Engineer: The target is a DUF1659 domain-containing protein from Eubacterium: MAYERQKLKNELKIYLNYGEEGGKIKKKLKTFGGLSTDEAIATPEAVVRTAKALGTLMDPIISDITNVMYYDNIETA

The starting design is an antibody Fv: VH: EVQLVESGGGLVKPGGSLRLSCAASGYTLNKYILHWVRQAPGKGLEWIGYIIALADFRHYNEKFKTRFTISVDKAKNSAYLQMNSLRAEDTAVYYCTRHDLKIGALDYWGQGTLVTVSS VL: DIQMTQSPSSLSASVGDRVTITCRASEDIDDDLAWYQQKPGKVPKLLIYDADTLQTGVPSRFSGTGSGTDYTLTISSLQPEDVATYFCQQDVNFSLTFGQGTKLEIK

The predicted pose of the binder on its target:
């Protein structure tokens, strides 16, 4: 019995502060699928640059930028 | 003023390919996300995928990822949906629609183009 | 994927009636919800975004409420021109999951 881990997908998560609405701070998480699973392509610089480019299409202030790599863990015969 | 016009629909046999076009006017594709959405006869809306031309960023519904490809031509202010290995269940009206991230909604829709996949 | 379930699937009502359509998400969507109207033979049209904000040019008889997973579209006094299918759509992860639609007819 052998085990492997395969990269499944990479998601960009942008945390946004929309400012005050109705007396409360409006904060949201927006998730963009489709980051490269090749970490040589989806470098920290590339992820941050992508998030900032997307930020120009939105009004709120970006508070945090993260990415999440998902793995499939498989048992090989 | 803002318009999206789909074209390229028609009758195609199973296993065939078809390329749909979406010509945008009244705005620049670079400033918004563009989605492809389809509606089978008498059915609901099904999201296919999007492209963010500004970031060269694409994402697809997993159902279509291996057969469908979205692209843009910035010079023509147009988007495309390449559909391969078509099946009868792909018969639908195909829409392109503009996503305004500032409001979080699809504010302009094209008129749609009918794709019929039949023997 | 976030699943969107609309209720009811179809509805008949009289002119002047108050009409309520509900939309339930499989997880919290934090008011990132839009409502669309599709009249017979026409393309979808945006009615409401951010759960409760009317798009420009939409009659004030339309309203949206809700939070978390449960959202409601209300037509305060049904008019003949409101015959359409209504869709909800989540805008959380941009996979754009739509509800299955609610077909509204006049009795």
């Amino acid at each position: 019995m052998a085990y492997e881990r395969q990269k499944l997908k990479n998601e960009l998560k942008i945390y946004l502060n929309y400012g005050e609405e109705g007396g409360k701070i409006k904060k949201k998480l927006k998730t963009f699928g489709g980051l490269s699973t090749d970490e040589a392509i989806a470098t920290p610089e590339a992820v941050v640059r992508t998030a900032k480019a997307l930020g120009t299409l939105m009004d709120p202030i970006i508070s945090d930028i993260t990415n999440v790599m998902y793995y499939d863990n498989i048992e090989t015969a | 003023e803002v318009q999206l016009v789909e074209s390229g629909g028609g009758l195609v046999k199973p296993g065939g390919s078809l390329r749909l076009s979406c010509a945008a006017s009244g705005y620049t594709l670079n400033k918004y996300i563009l989605h492809w959405v389809r509606q089978a006869p008498g059915k609901g809306l099904e999201w296919i995928g999007y492209i963010i031309a500004l970031a060269d960023f694409r994402h697809y519904n997993e159902k279509f990822k291996t057969r469908f490809t979205i692209s843009v031509d910035k010079a023509k202010n147009s988007a495309y949906l390449q559909m391969n290995s078509l099946r009868a269940e792909d018969t639908a009206v195909y829409y392109c629609t503009r996503h305004d991230l500032k409001i979080g909604a699809l504010d302009y829709w094209g008129q749609g183009t009918l794709v019929t996949v039949s023997s | 994927d976030i699943q969107m379930t609309q209720s009811p699937s179809s509805l008949s009502a009289s002119v002047g009636d108050r009409v309520t359509i509900t939309c339930r998400a499989s997880e919290d969507i934090d008011d990132d919800l839009a409502w669309y109207q599709q009249k017979p033979g026409k393309v979808p049209k945006l009615l409401i975004y951010d759960a409760d904000t009317l798009q420009t040019g939409v009659p004030s008889r339309f309203s949206g409420t809700g939070s978390g997973t449960d959202y409601t579209l209300t037509i305060s006094s049904l008019q003949p021109e409101d015959v359409a299918t209504y869709f909800c759509q989540q805008d959380v992860n941009f996979s754009l999951t739509f509800g299955q639609g609610t077909k509204l007819e006049i009795k």

How does it sit?

Analyst: All structures and binding outcomes here are computed predictions, not measurements. Numbering runs sequentially along the target, heavy chain (HC) and light chain (LC).

HC I52, L54 and L101 cover a hydrophobic patch formed by target strand residue F32, helix residues A53, L54 and L57, and loop residue M58. HC K102 pairs with target D59. The LC lies along the strand, where its aspartates meet target K28 and K30.

Engineer: HC L101 touches target L57 and M58, LC D91 pairs with target K30, and LC F94 rests on target K30 and F32. Could L to Q at HC 101, D to A at LC 91 and F to W at LC 94 together boost binding?

Analyst: No, they are predicted to reduce it. The variant has no reliable pose, so its contacts are unknown. Losing a hydrophobic side chain and a charge may hurt, but no single substitution can be blamed.

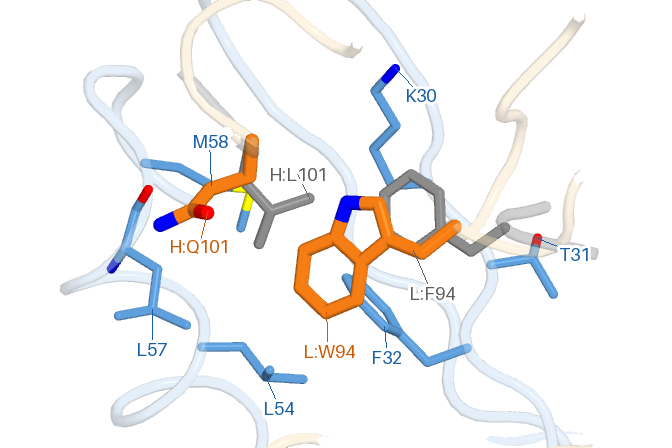
F to W at LC 94 and L to Q at HC 101, overlaid on the earlier pose, with old side chains gray, new ones orange and target residues including K30, F32, L57 and M58 blue. Each close-up shows one of several predicted models, with close polar atoms joined by dashes; some don't hold up in repeat predictions, and the text doesn't count them.

Engineer: HC Y50 grazes target F32 and G33, HC L54 touches target A53 and L57, and HC F57 covers target G33 to L35. Would Y to P at position 50, L to F at 54 and F to L at 57 be a gain or a loss?

Analyst: Neither, as modelled. HC P50 makes no lasting contact, HC F54 keeps target A53, and HC L57 shifts to target F32 and T50. Contacts gained and lost may cancel.

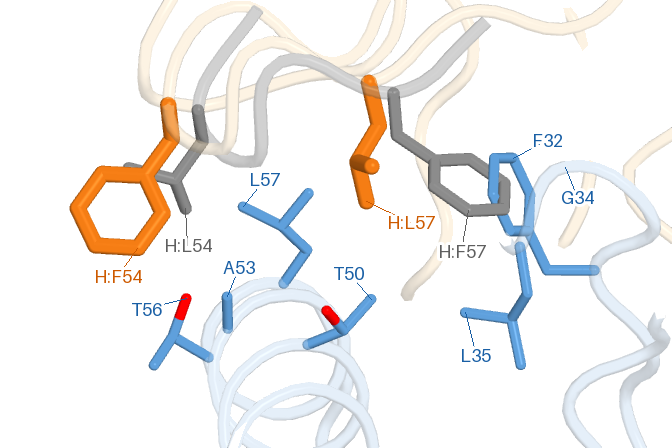
F to L at HC 57 and L to F at HC 54, with target F32, T50 and A53.

Engineer: LC D50 has no stable target contact. With D to Y there, would the binder lose grip?

Analyst: No, its predicted grip stays the same. Tyrosine does not engage the target either.

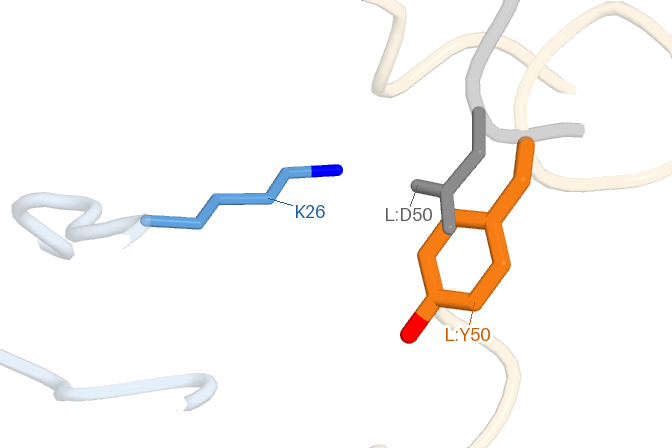
D to Y at LC 50, with target K26.

Engineer: HC F57 covers target G33 to L35, LC D32 pairs with target K28 and K30, and LC D91 also meets that K30. Which binds more tightly, the parent sequence or a variant with F to N at HC 57, D to N at LC 32 and D to I at LC 91?

Analyst: The parent sequence is predicted to. The variant cannot be placed with confidence. Removing acids that face lysines is a plausible cost, though losing the aromatic ring may contribute.

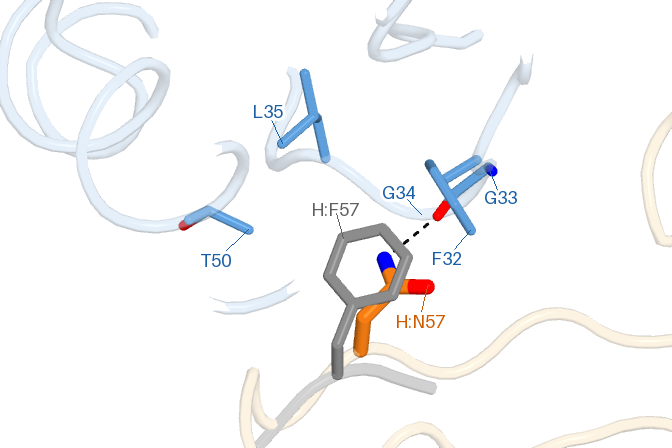
F to N at HC 57, with target G33, G34 and L35.

Engineer: HC K31 brushes target L57. What does K to T there do to affinity?

Analyst: Computed affinity holds steady. Threonine keeps the marginal contact, and new hydrogen bonds to the target backbone elsewhere bring no evident benefit.

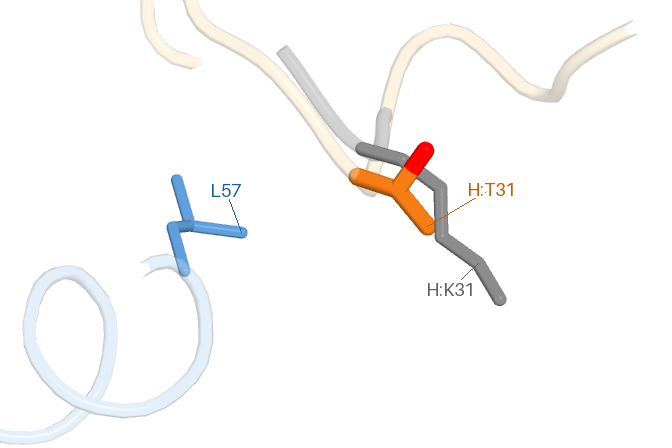
K to T at HC 31, with target L57.

Engineer: Back at the unengaged LC D50, is a D to L variant a stronger binder?

Analyst: No, it is predicted to be equivalent. Leucine only skims target K28, suggesting that this position is peripheral.

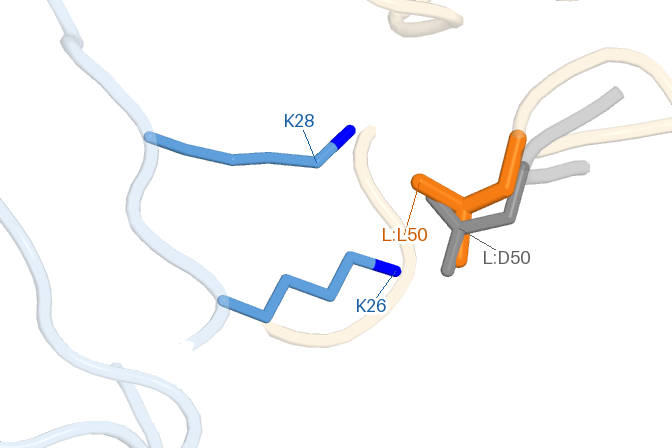
D to L at LC 50, with target K26 and K28.

Engineer: HC I52 sits against target F32 and L54. Could I to R there boost binding?

Analyst: No, predicted binding falls sharply, and no dependable pose emerges. A long, charged side chain probably fits this hydrophobic patch poorly, since burying a charge without a partner is costly.

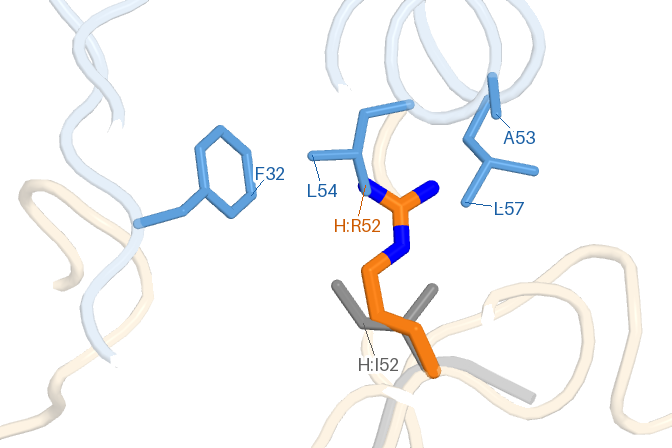
I to R at HC 52, overlaid on the earlier pose, with target F32 and L54.

Engineer: HC F57 lies on target G33 to L35, while HC G104 and L106 lack steady contacts. Would F to L at position 57, G to D at 104 and L to M at 106 be a gain or a loss?

Analyst: A predicted gain, and this becomes the parent sequence. HC L57 holds target G34 and L35, HC M106 stays unengaged, and HC D104 forms a salt bridge with target K30, which LC D91 releases. HC A55 also settles against target L54. The new charge pair may help, but its effect is not isolated.

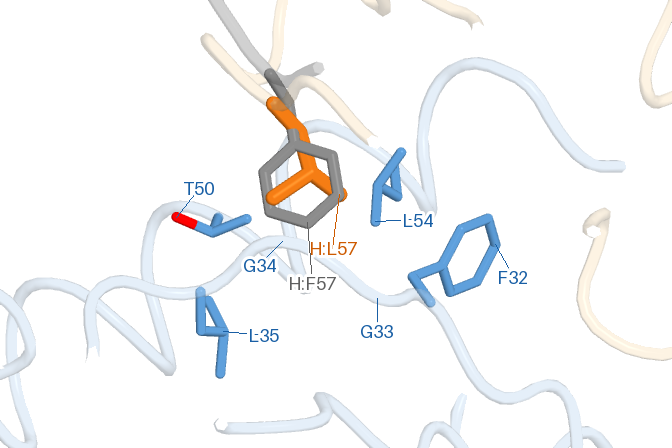
F to L at HC 57, with target G34, L35 and L54.

Engineer: HC A55 now touches target L54. With A to V there, would the binder lose grip?

Analyst: No, its modelled grip tightens, and the valine is carried forward. It retains target L54 and reaches target T50, so its extra methyl groups probably fill space beside the helix.

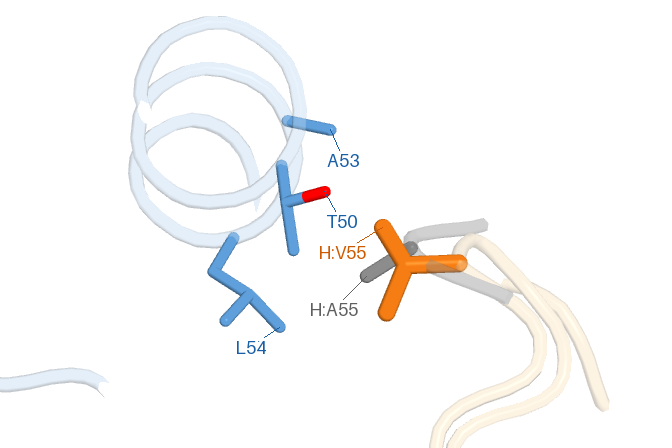
A to V at HC 55, with target T50, A53 and L54.

Engineer: HC I33 just reaches target F32. Compare an I to Y variant with the parent sequence: which binds more tightly?

Analyst: The parent sequence, by prediction. Tyrosine presses more fully on target F32, but LC N93 and F94 lose packing against target T31 and K30, respectively. The larger ring may disturb the neighbouring fit.

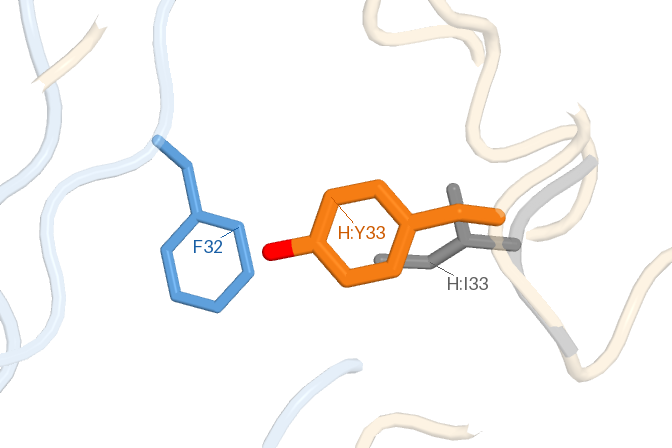
I to Y at HC 33, with target F32.

Engineer: HC I52 contacts target F32 and L54, HC V55 contacts target T50 and L54, and HC K102 pairs with target D59. What do I to Y at position 52, V to I at 55 and K to E at 102 do to affinity?

Analyst: They greatly lower predicted affinity. HC Y52 leaves target F32 to lie along the helix, HC I55 trades target L54 for A53, and HC L54 loses its helix contacts. HC E102 puts a negative charge beside target D59. Repulsion and crowding are both plausible, but cannot be separated.

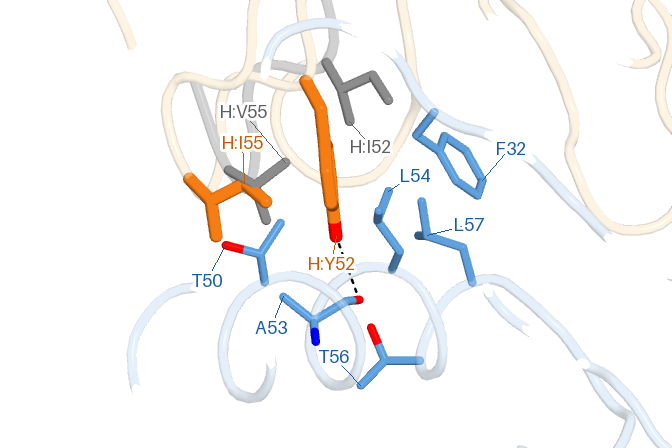
I to Y at HC 52 and V to I at HC 55, with target F32, T50, A53 and L54.

Engineer: LC F94 rests on target K30 and F32. Is an F to S variant stronger than the parent sequence?

Analyst: Yes, it is predicted to be stronger and becomes the parent sequence. Serine hydrogen-bonds to target E11 and fits against target T31 and F32. A small hydroxyl side chain may suit this partly polar surface better than a bulky ring.

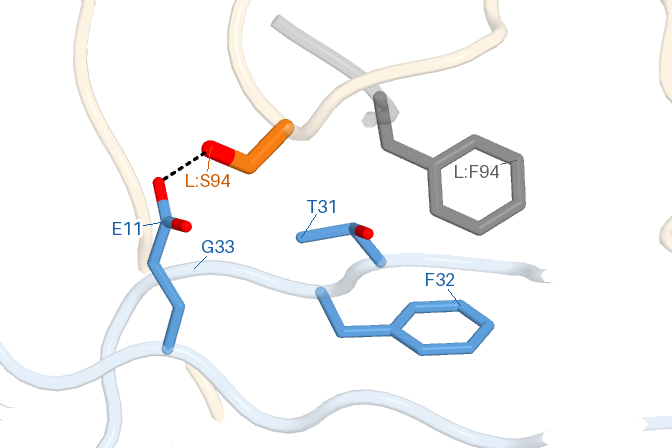
F to S at LC 94, with the old binder overlaid on the new pose, beside target E11, T31 and F32.

Engineer: HC I33 still only grazes target F32. Could I to V there boost binding?

Analyst: No, binding is expected to stay level. Valine loses that faint contact, which apparently contributes little.

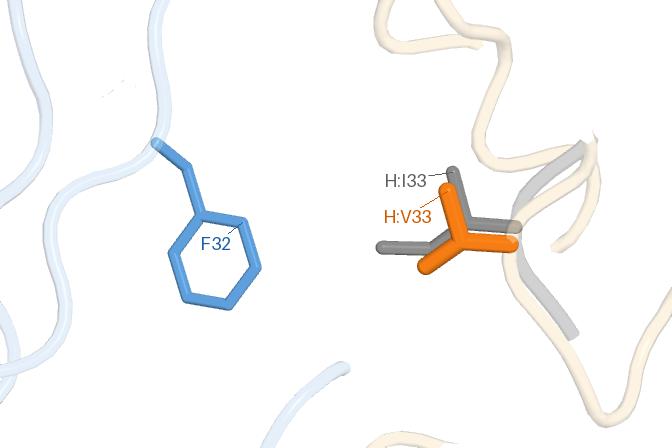
I to V at HC 33, with target F32.

Engineer: LC Q55 has no lasting target contact. Would Q to H there be a gain or a loss?

Analyst: Neither is predicted, probably because histidine also stays clear of the target.

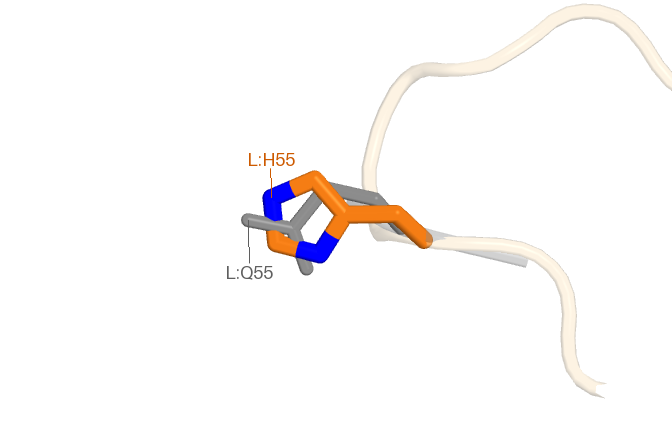
Q to H at LC 55, with no target residue close enough to show.

Engineer: HC L101 now nestles against target F32, L57 and M58. With L to P there, would the binder lose grip?

Analyst: Yes, its predicted grip loosens. Proline keeps only target L57. It likely lacks the reach to span the patch, and may also constrain the binder's loop.

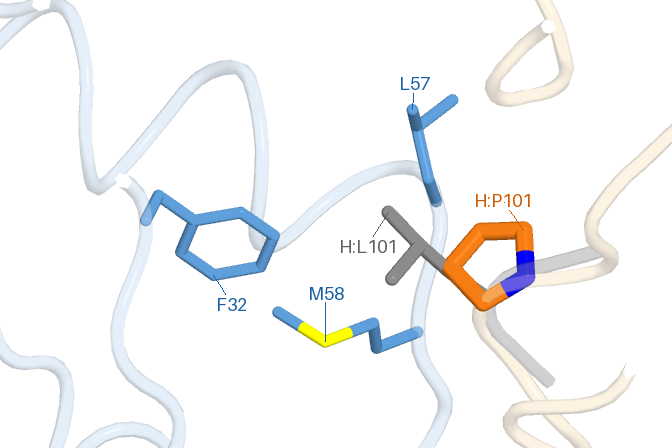
L to P at HC 101, with target F32, L57 and M58.

Engineer: LC V92 lightly touches target L29 and T31. Which binds more tightly, a V to K variant or the parent sequence?

Analyst: Neither; they look equivalent in the prediction. Lysine finds no stable partner, suggesting that this side chain matters little here.

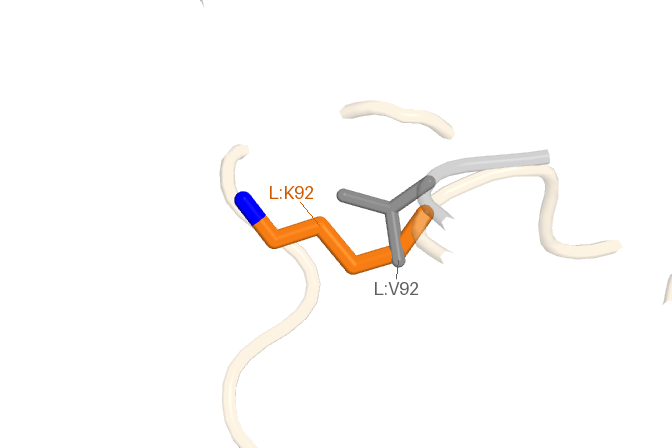
V to K at LC 92, with no target residue close enough to show.

Engineer: Which design is best overall?

Analyst: The one carrying A to V at HC 55, F to L at HC 57, G to D at HC 104, L to M at HC 106 and F to S at LC 94: VH: EVQLVESGGGLVKPGGSLRLSCAASGYTLNKYILHWVRQAPGKGLEWIGYIIALVDLRHYNEKFKTRFTISVDKAKNSAYLQMNSLRAEDTAVYYCTRHDLKIDAMDYWGQGTLVTVSS VL: DIQMTQSPSSLSASVGDRVTITCRASEDIDDDLAWYQQKPGKVPKLLIYDADTLQTGVPSRFSGTGSGTDYTLTISSLQPEDVATYFCQQDVNSSLTFGQGTKLEIK

Its predicted binding is far better than the starting design's, and its interface is modelled with confidence.

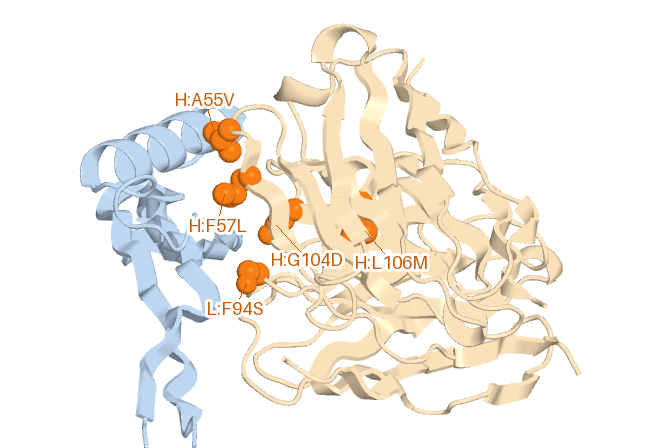
The final complex, with the target pale blue, the binder pale orange and side chains that differ from the start as orange spheres.

Engineer: What does this target want from a binder?

Analyst: The predictions favor aliphatic side chains on the hydrophobic patch: HC I52 and L101 across target F32 and the helix, HC L54 and V55 along that helix, and HC L57 beside target G33 to L35. Around the patch they favor complementary polar groups: LC D32 facing target K28 and K30, HC D104 facing target K30, HC K102 facing target D59, and the small LC S94 hydrogen-bonding to target E11.

They disfavor arginine at HC 52, tyrosine at HC 33 and proline at HC 101. Less certainly, since those substitutions come in combinations, they argue against removing acids paired with the target's lysines or placing an acid beside target D59.